Reshaping a nanobody against a cyanobacterial protein

A leucine on one of the target's helices lies where the nanobody's CDR1 and CDR2 loops meet, offering its backbone to one and its side chain to the other. The target is a putative restriction endonuclease domain-containing protein from Cyanophyceae. All structures and binding changes described here come from computer prediction, not laboratory measurement.

Target sequence: MIIQSVLGNNLIDFDEFINWYPENSDFHYELHNGVITKMPKQRGKYSQIAGFLMTELSFEIKRLGLPYFIPKDCIIKTDDLSGYEPDVIILNRENLENEPRWERESTIILCQSIKLVIEVVSSNWSDDYALKLDVYETLGISEYWIVDYLGLGGRKFIGYPKQPTLTIYTFENGDYQPRQFRKNETIKSPTFPQLTLNTEIIFRGK

Starting nanobody: QVQLQESGGGLVQAGGSLRLSCAASGNIKGFNSMGWYRQAPGKEREFVAAITFFGVTAYADSVKGRFTISRDNAKNTVYLQMNSLKPEDTAVYYCASANLKYWGQGTQVTVSS

Modelled complex:
């Protein structure tokens, strides 16, 4: 849902968005090219998949002793008119001292702070495959997962016939390189090369 | 492969200015977010400034208000304008991709009192 500004040419910049963002809100918001966007309330299956991934990736981080963590909430400021709140984000603790907006605003600017971003697809699938994919690639974020557990993405993104698909984009030589996983395939994550999750388990959320 | 080439370092009196340049060659998308780091003798390399492809900037507290990072995307070049230089700014300055995968060779900046 879009919350439009009162004036058509009065775009909201990121500072105004952060100052506007309600404390203790029941909803999450993003800023899309100067327009505040109210994110839909997560449905149970969507939430279950995101929560499962947070748990499994946290175990892998701990098992390997990596200096990473998964914050409860985090905004990526992508430009002066945009900021996204990913479903799952993995941050490098060692880089937070360089993040000027982390302490007070839970906001990340620099791609070196980010090890992995995960979006679980909902009815607004074009945001994940078109808008956010382009932005994350342009910022140079190392690894991006699109968890399309309902097969909602367009044919050019998930093929035909449409089916549940997990796509991992890896930033290589200036571009994202996609790798897709379906059915019961074991995913391959450059950030977690020993991870042994398959897509069937991920899509079930357990 | 991607290469980063710094230029513009040198000797300058305290209070003076220098402008560093970092030219990138190779895939333009590999240099979408760029940063400057510096290392003084006997110290750890430290963050100075970063800029994203979309122009979002971040600065270390020690340089905020004195240094300005900018970019020219047509030339694949990032700049660091350093004003009001102090002797403690003396260091080798490195250009890096923001994911810290690619580094330049460094350029010396020396600020005399």
């Amino acid at each position: 849902m879009i919350i439009q500004s009162v004036l058509g040419n009065n775009l909201i910049d990121f500072d105004e968005f952060i100052n506007w963002y309600p404390e203790n809100s029941d909803f999450h918001y993003e800023l899309h090219n100067g327009v505040i966007t109210k994110m839909p309330k997560q449905r149970g299956k969507y939430s279950q998949i995101a929560g499962f991934l947070m748990t499994e990736l946290s175990f892998e981080i701990k098992r390997l002793g990596l200096p990473y963590f998964i914050p409860k909430d985090c905004i990526i400021k992508t430009d002066d008119l945009s900021g996204y709140e990913p479903d799952v984000i993995i941050l490098n603790r060692e880089n937070l001292e360089n993040e000027p907006r982390w302490e007070r605003e839970s906001t990340i600017i620099l791609c070196q702070s980010i090890k992995l971003v995960i979006e679980v697809v909902s009815s607004n699938w074009s945001d994940d495959y078109a808008l956010k994919l382009d932005v994350y690639e342009t910022l140079g974020i190392s690894e991006y997962w699109i968890v399309d557990y309902l097969g909602l993405g367009g044919r050019k993104f998930i093929g035909y016939p449409k089916q549940p698909t997990l796509t991992i984009y890896t930033f290589e030589n200036g571009d994202y390189q996609p790798r897709q996983f379906r059915k019961n395939e074991t995913i391959k994550s450059p950030t977690f090369p020993q991870l042994t999750l398959n897509t069937e388990i991920i899509f079930r959320g357990k | 492969q991607v290469q980063l080439q710094e230029s513009g370092g040198g000797l300058v009196q305290a209070g003076g200015s220098l402008r560093l340049s970092c030219a990138a060659s190779g895939n333009i998308k590999g240099f979408n977010s760029m940063g400057w780091y510096r290392q003084a003798p006997g110290k750890e390399r430290e963050f100075v400034a970063a800029i994203t492809f979309f122009g979002v900037t971040a600065y270390a507290d020690s340089v905020k208000g004195r240094f300005t990072i900018s970019r020219d995307n047509a030339k694949n070049t990032v700049y660091l304008q350093m004003n009001s230089l102090k002797p403690e700014d003396t260091a080798v300055y490195y250009c890096a991709s923001a994911n810290l995968k690619y580094w330049g060779q460094g350029t010396q900046v020396t600020v005399s009192s």

Numbering runs sequentially along each chain, without an antibody scheme. Each round makes swaps in the working design, the best nanobody so far.

Round 1 makes Asn27Tyr + Ala58Asn, which underperforms in silico. In the starting nanobody, Asn27 of CDR1 hydrogen bonds to the backbone of target Asn173, and Ala58 of CDR2 rests against target Pro100 and Leu110. The variant cannot be placed reliably, so a lost bond or crowding is only a guess.

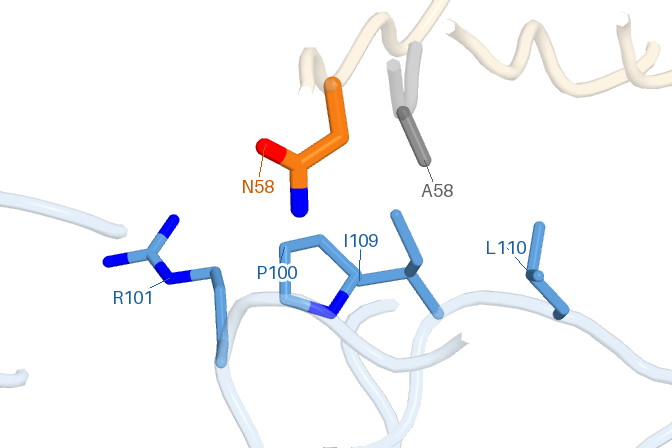
Ala58Asn is shown with the old side chain gray, the new one orange, and target Pro100, Arg101, Ile109 and Leu110 blue. These views use one predicted model apiece and draw its polar contacts as dashes; only those that persist from model to model count as bonds in the text.

Round 2 tries Phe53Trp + Leu100Ala, and predicted binding is about unchanged. Either ring at CDR2 position 53 lies against target Thr138, while CDR3 position 100 makes no lasting contact in either form. The starting nanobody remains the working design.

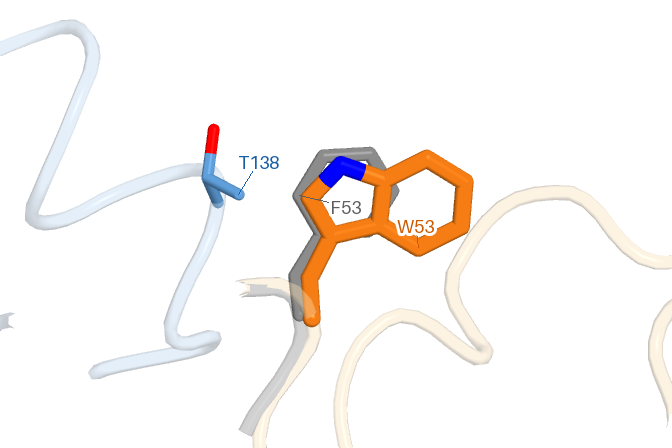
Phe53Trp is shown beside target Thr138.

In round 3, Thr57Leu + Ala58Ser gives a poorer predicted binder. The nanobody's Thr57 only grazes target Ile109, and the variant has no dependable pose. A polar group at position 58 may suit target Pro100 and Leu110 poorly, though neither round that tries one isolates it.

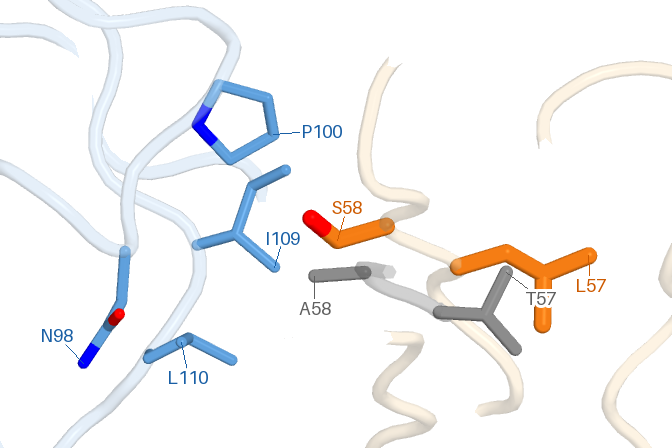
Ala58Ser + Thr57Leu appears with target Asn98, Pro100, Ile109 and Leu110.

Round 4, Asn27Phe + Phe54Leu, is computed to be unfavorable. It removes both the amide that bonds to target Asn173 and the CDR2 ring lying across target Asp79, Thr138 and Leu139. Either loss could matter, but the new arrangement is too uncertain to read.

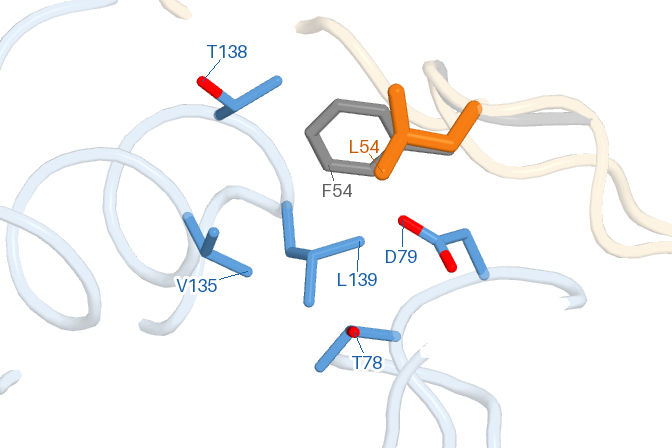
Phe54Leu is laid onto the earlier pose, near target Asp79, Thr138 and Leu139.

With Phe53Ile + Val56Asn in round 5, the modelled interaction gets stronger. Ile53 keeps the contact with target Thr138. In CDR2, Val56 simply leans on target Lys77, Asp79 and Ile109, whereas Asn56 hydrogen bonds to Lys77 and the Thr78 backbone while still touching Ile109. An amide plausibly suits this polar strand better, although the swaps are not tested separately. Both enter the working design.

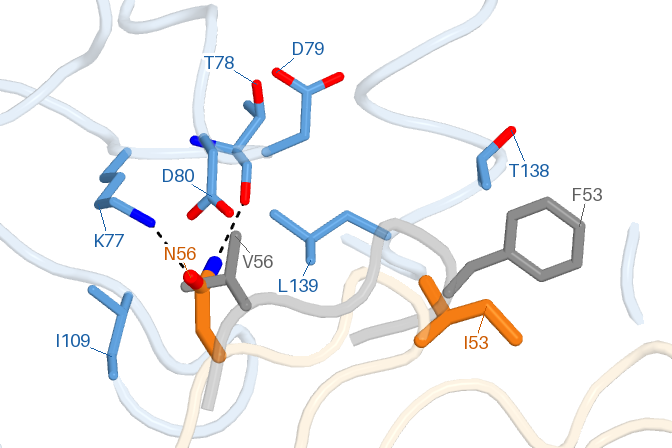
Val56Asn + Phe53Ile appears with target Lys77, Thr78, Asp79, Ile109 and Thr138.

Round 6 brings Gly30Ala + Ser33Ala + Ala98Gly, which outperforms the working design in silico by a wide margin. In CDR1, Gly30 hardly reaches target Gly174, but Ala30 settles against target Asn173. Nanobody positions 33 and 98 touch only lightly before and after, and Asn32 and Ile53 lose some packing. The added methyl at position 30 may help, yet the contacts do not explain so large a gain. All three swaps carry forward.

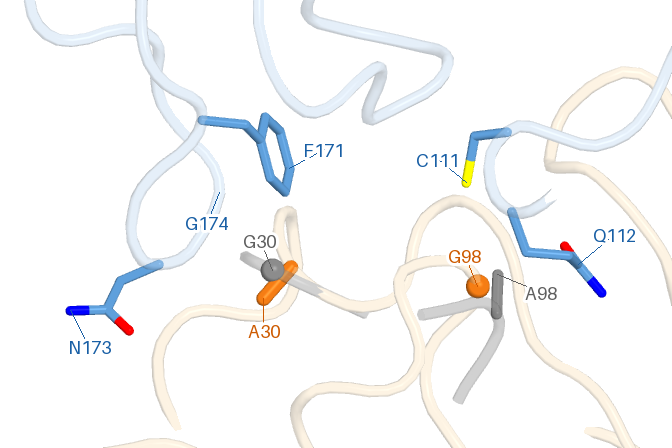
Gly30Ala + Ala98Gly appears with target Cys111, Gln112, Asn173 and Gly174.

Round 7 tests Thr52Tyr + Ile53Thr, a far poorer predicted binder. Both original CDR2 residues merely brush the target, Thr52 at Ile109 and Leu110, and Ile53 at Thr138. Tyrosine may be too bulky here, but no trustworthy pose is available to check.

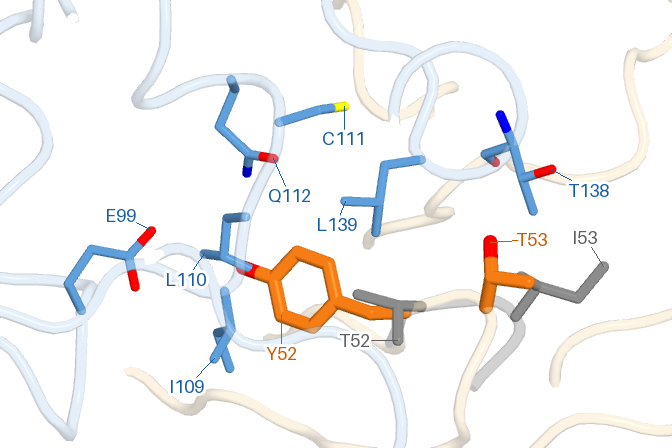
Thr52Tyr + Ile53Thr is laid onto the earlier pose, near target Ile109, Leu110 and Thr138.

In round 8, Phe54Leu + Tyr102Phe is computed to be strongly unfavorable. Leu54 keeps target Thr138 and Leu139 but loses the ring's reach to Thr78 and Asp79. In CDR3, removing the Tyr102 hydroxyl removes a hydrogen bond to target Asn173. Even conservative swaps can delete the very atoms that make contact.

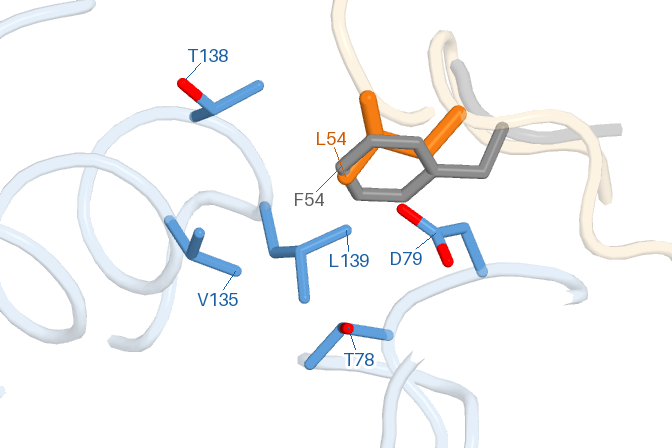
Phe54Leu is shown among target Thr78, Asp79, Val135, Thr138 and Leu139.

Round 9 makes Gly98Met + Tyr102Asn, and the modelled interaction gets weaker. Met98 gains packing against target Gln112, but Asn102 loses the bond to target Asn173, probably because it is too short to stand in for tyrosine.

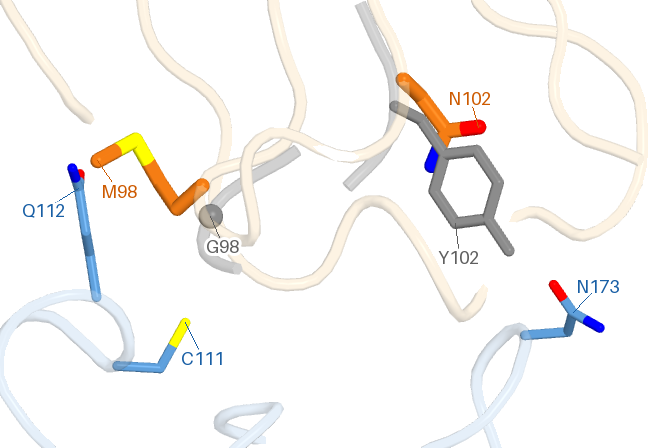
Gly98Met + Tyr102Asn appears with target Cys111, Gln112 and Asn173.

Asn27Val + Phe54Leu, in round 10, underperforms badly in silico. Val27 touches target Asn173 but cannot reproduce the hydrogen bonds that Asn27 makes to that residue's backbone and to target Asp175. Leu54 again falls short of target Asp79.

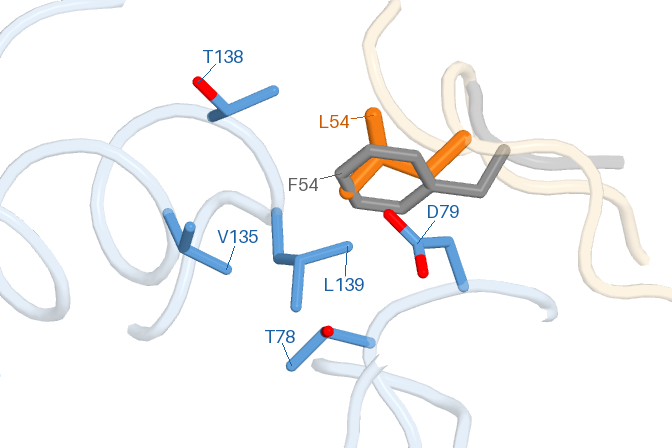
Phe54Leu is drawn with target Thr78, Asp79, Thr138 and Leu139.

Round 11 tries Phe54Gln + Asn56Ser and yields a much poorer predicted binder, with no reliable placement. Glutamine lacks the flat face that covers target Thr138 and Leu139, and serine may be too short to bond to target Lys77 and Thr78.

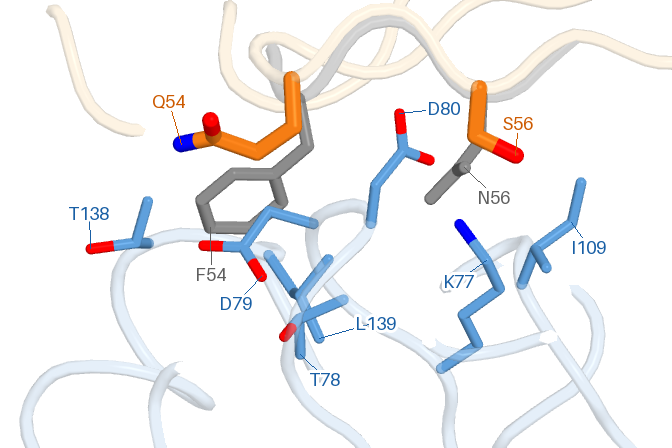
Phe54Gln + Asn56Ser is laid onto the earlier pose, near target Lys77, Thr78, Thr138 and Leu139.

With Asn27His + Phe54Lys in round 12, the modelled interaction gets far weaker. His27 preserves the hydrogen bonds to target Asn173 and Asp175 and adds packing. Lys54 retains only target Asp79, without forming a salt bridge, and the nanobody's Asn56 loses its bond to target Thr78. The missing ring seems the likelier cause.

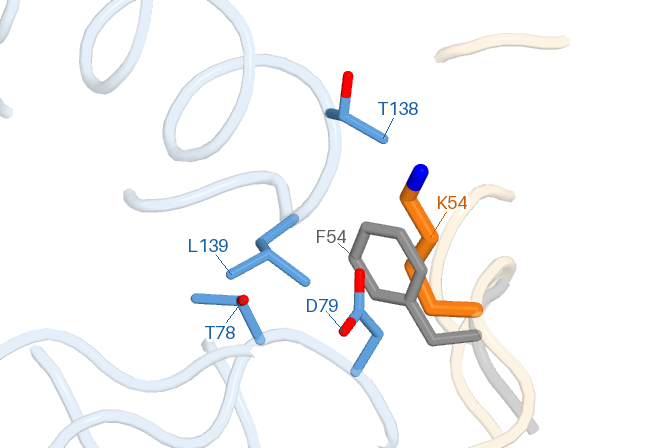
Phe54Lys is shown among target Thr78, Asp79, Thr138 and Leu139.

Round 13, Asn32Gly + Asn56Asp + Asn99Tyr, is computed to be highly unfavorable. Asp56 forms a salt bridge with target Lys77, but gives up the Thr78 backbone bond and sits near the like charge of target Asp80. Gly32 loses a CDR1 bond to the backbone of target Thr138. In CDR3, Tyr99 gains packing on target Gly140, Ser142 and Phe171 while Tyr102 loses its bond. The new contacts apparently fail to repay these costs.

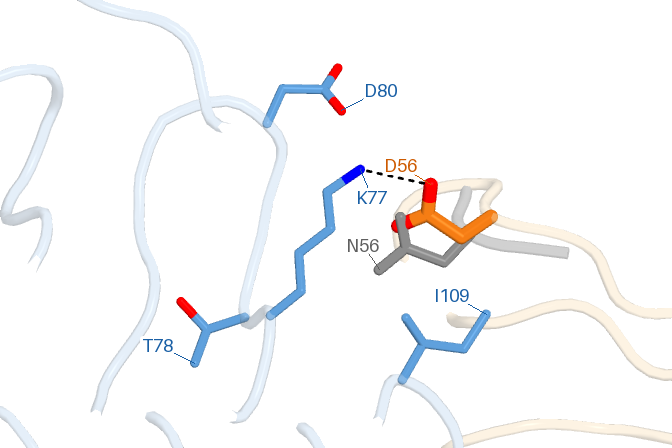
Asn56Asp is shown with target Lys77, Thr78, Asp80 and Ile109.

In round 14, Asn32Tyr + Gly98Ala greatly underperforms in silico. Tyr32 lies against target Thr138 but no longer bonds to its backbone. Nanobody position 98 skims target Cys111 and Gln112 either way, so suspicion falls on the lost hydrogen bond.

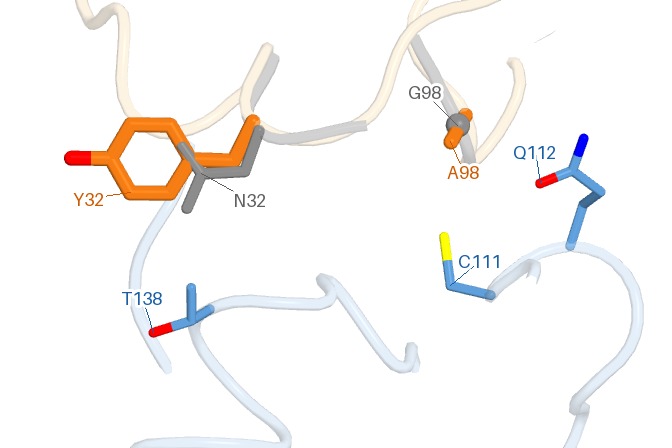
Asn32Tyr + Gly98Ala appears with target Cys111, Gln112 and Thr138.

Round 15 introduces Ala30Met + Ala50Val, a far poorer predicted binder. Met30 extends beyond target Asn173 to Phe171, and Val50 in CDR2 stays on target Leu110. Elsewhere, the nanobody's Tyr37 and Tyr102 lose hydrogen bonds and its Ala58 leaves Leu110, suggesting that the extra bulk shifts the fit.

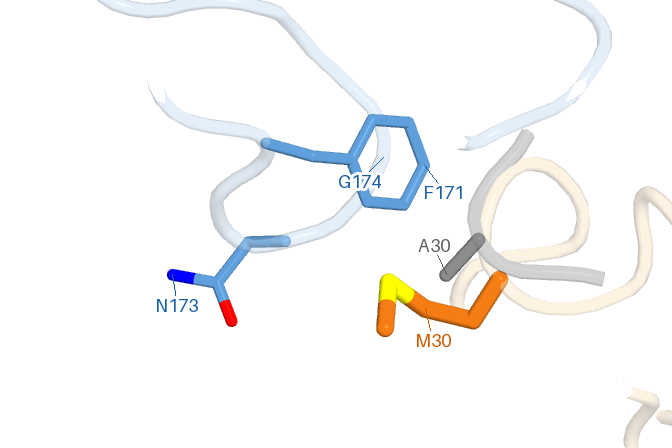
Ala30Met is shown beside target Phe171, Asn173 and Gly174.

Round 16 combines Thr52Ser + Phe54Ser + Asn56Tyr, and the modelled interaction gets much weaker. Neither serine holds a contact, and Tyr56 abandons the bonds to target Lys77 and Thr78 to lie on Pro100, Ile109 and Leu110. New CDR3 bonds to the target's backbone do not appear to compensate.

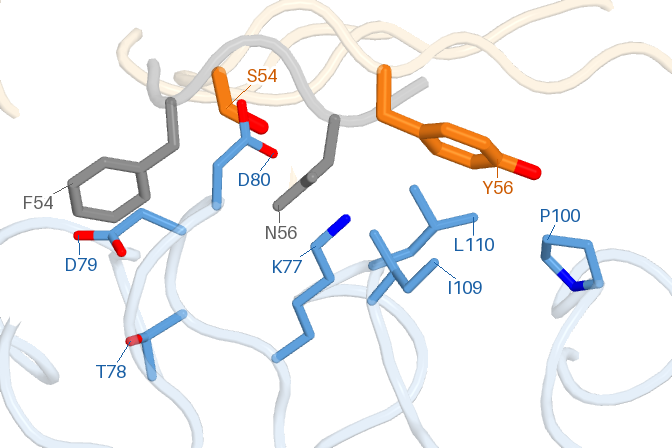
Asn56Tyr + Phe54Ser appears with target Lys77, Thr78, Pro100, Ile109 and Leu110.

Round 17 makes Ala33Ser + Gly98Ala, which is computed to be favorable. Ser33 presses against target Cys111 and hydrogen bonds to the Leu139 backbone, while Ala98 fits against target Cys111 and Gln112. The nanobody's Asn56 adds bonds to the backbones of target Lys77 and Ile109, although framework Tyr37 loses its bond to Gln112. Both swaps are kept. They restore starting residues, which points to Gly30Ala as the useful part of round 6.

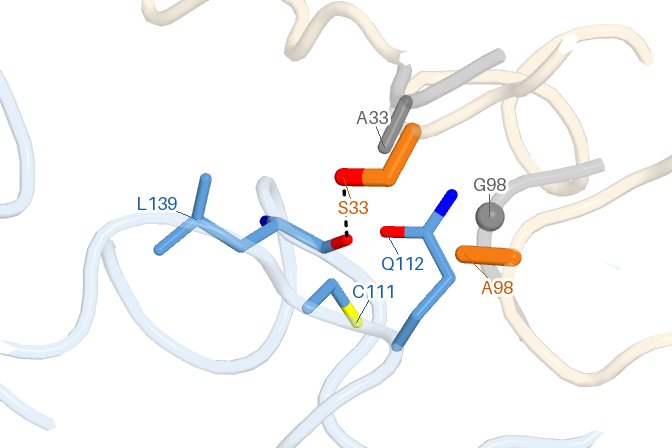
Gly98Ala + Ala33Ser appears with target Cys111, Gln112 and Leu139.

The best design overall therefore carries Gly30Ala + Phe53Ile + Val56Asn. It is a far better predicted binder than the start, with a confidently modelled interface.

Final nanobody: QVQLQESGGGLVQAGGSLRLSCAASGNIKAFNSMGWYRQAPGKEREFVAAITIFGNTAYADSVKGRFTISRDNAKNTVYLQMNSLKPEDTAVYYCASANLKYWGQGTQVTVSS

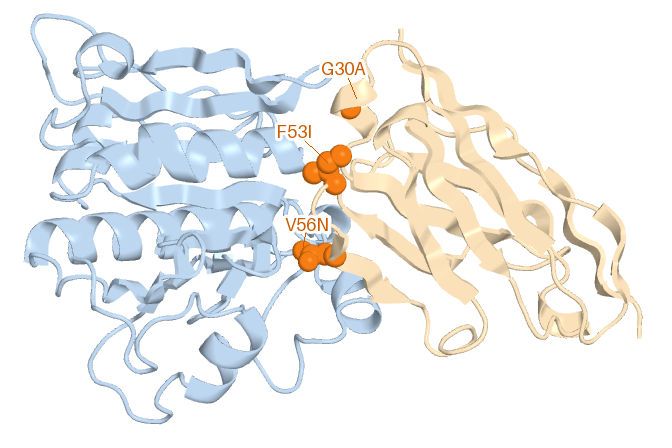
The final complex shows the target in pale blue and the nanobody in pale orange, with side chains that differ from the start as orange spheres.

Against this target, the predictions favor a CDR2 with an aromatic ring at position 54, spanning target Thr78, Asp79, Thr138 and Leu139, and a neutral amide at 56 to bond with the strand around target Lys77. They favor alanines at nanobody positions 30, 50, 58 and 98, where the surfaces come close. Around these, the preferred nanobody keeps its polar links: Asn32 and Ser33 to the backbones of target Thr138 and Leu139, Tyr102 to target Asn173, and the untested Lys29 to target Asp175. It also keeps Asn27 beside target Asn173, while position 53 appears to accept several hydrophobic side chains.

The predictions argue against replacing the nanobody's Phe54, adding bulk at 30, 50 or 52, putting polar groups at 58, placing an acid near target Asp80, or losing the hydrogen bonds from 32 and 102. Because these swaps come in combinations, each warning is an inference, best supported for Phe54.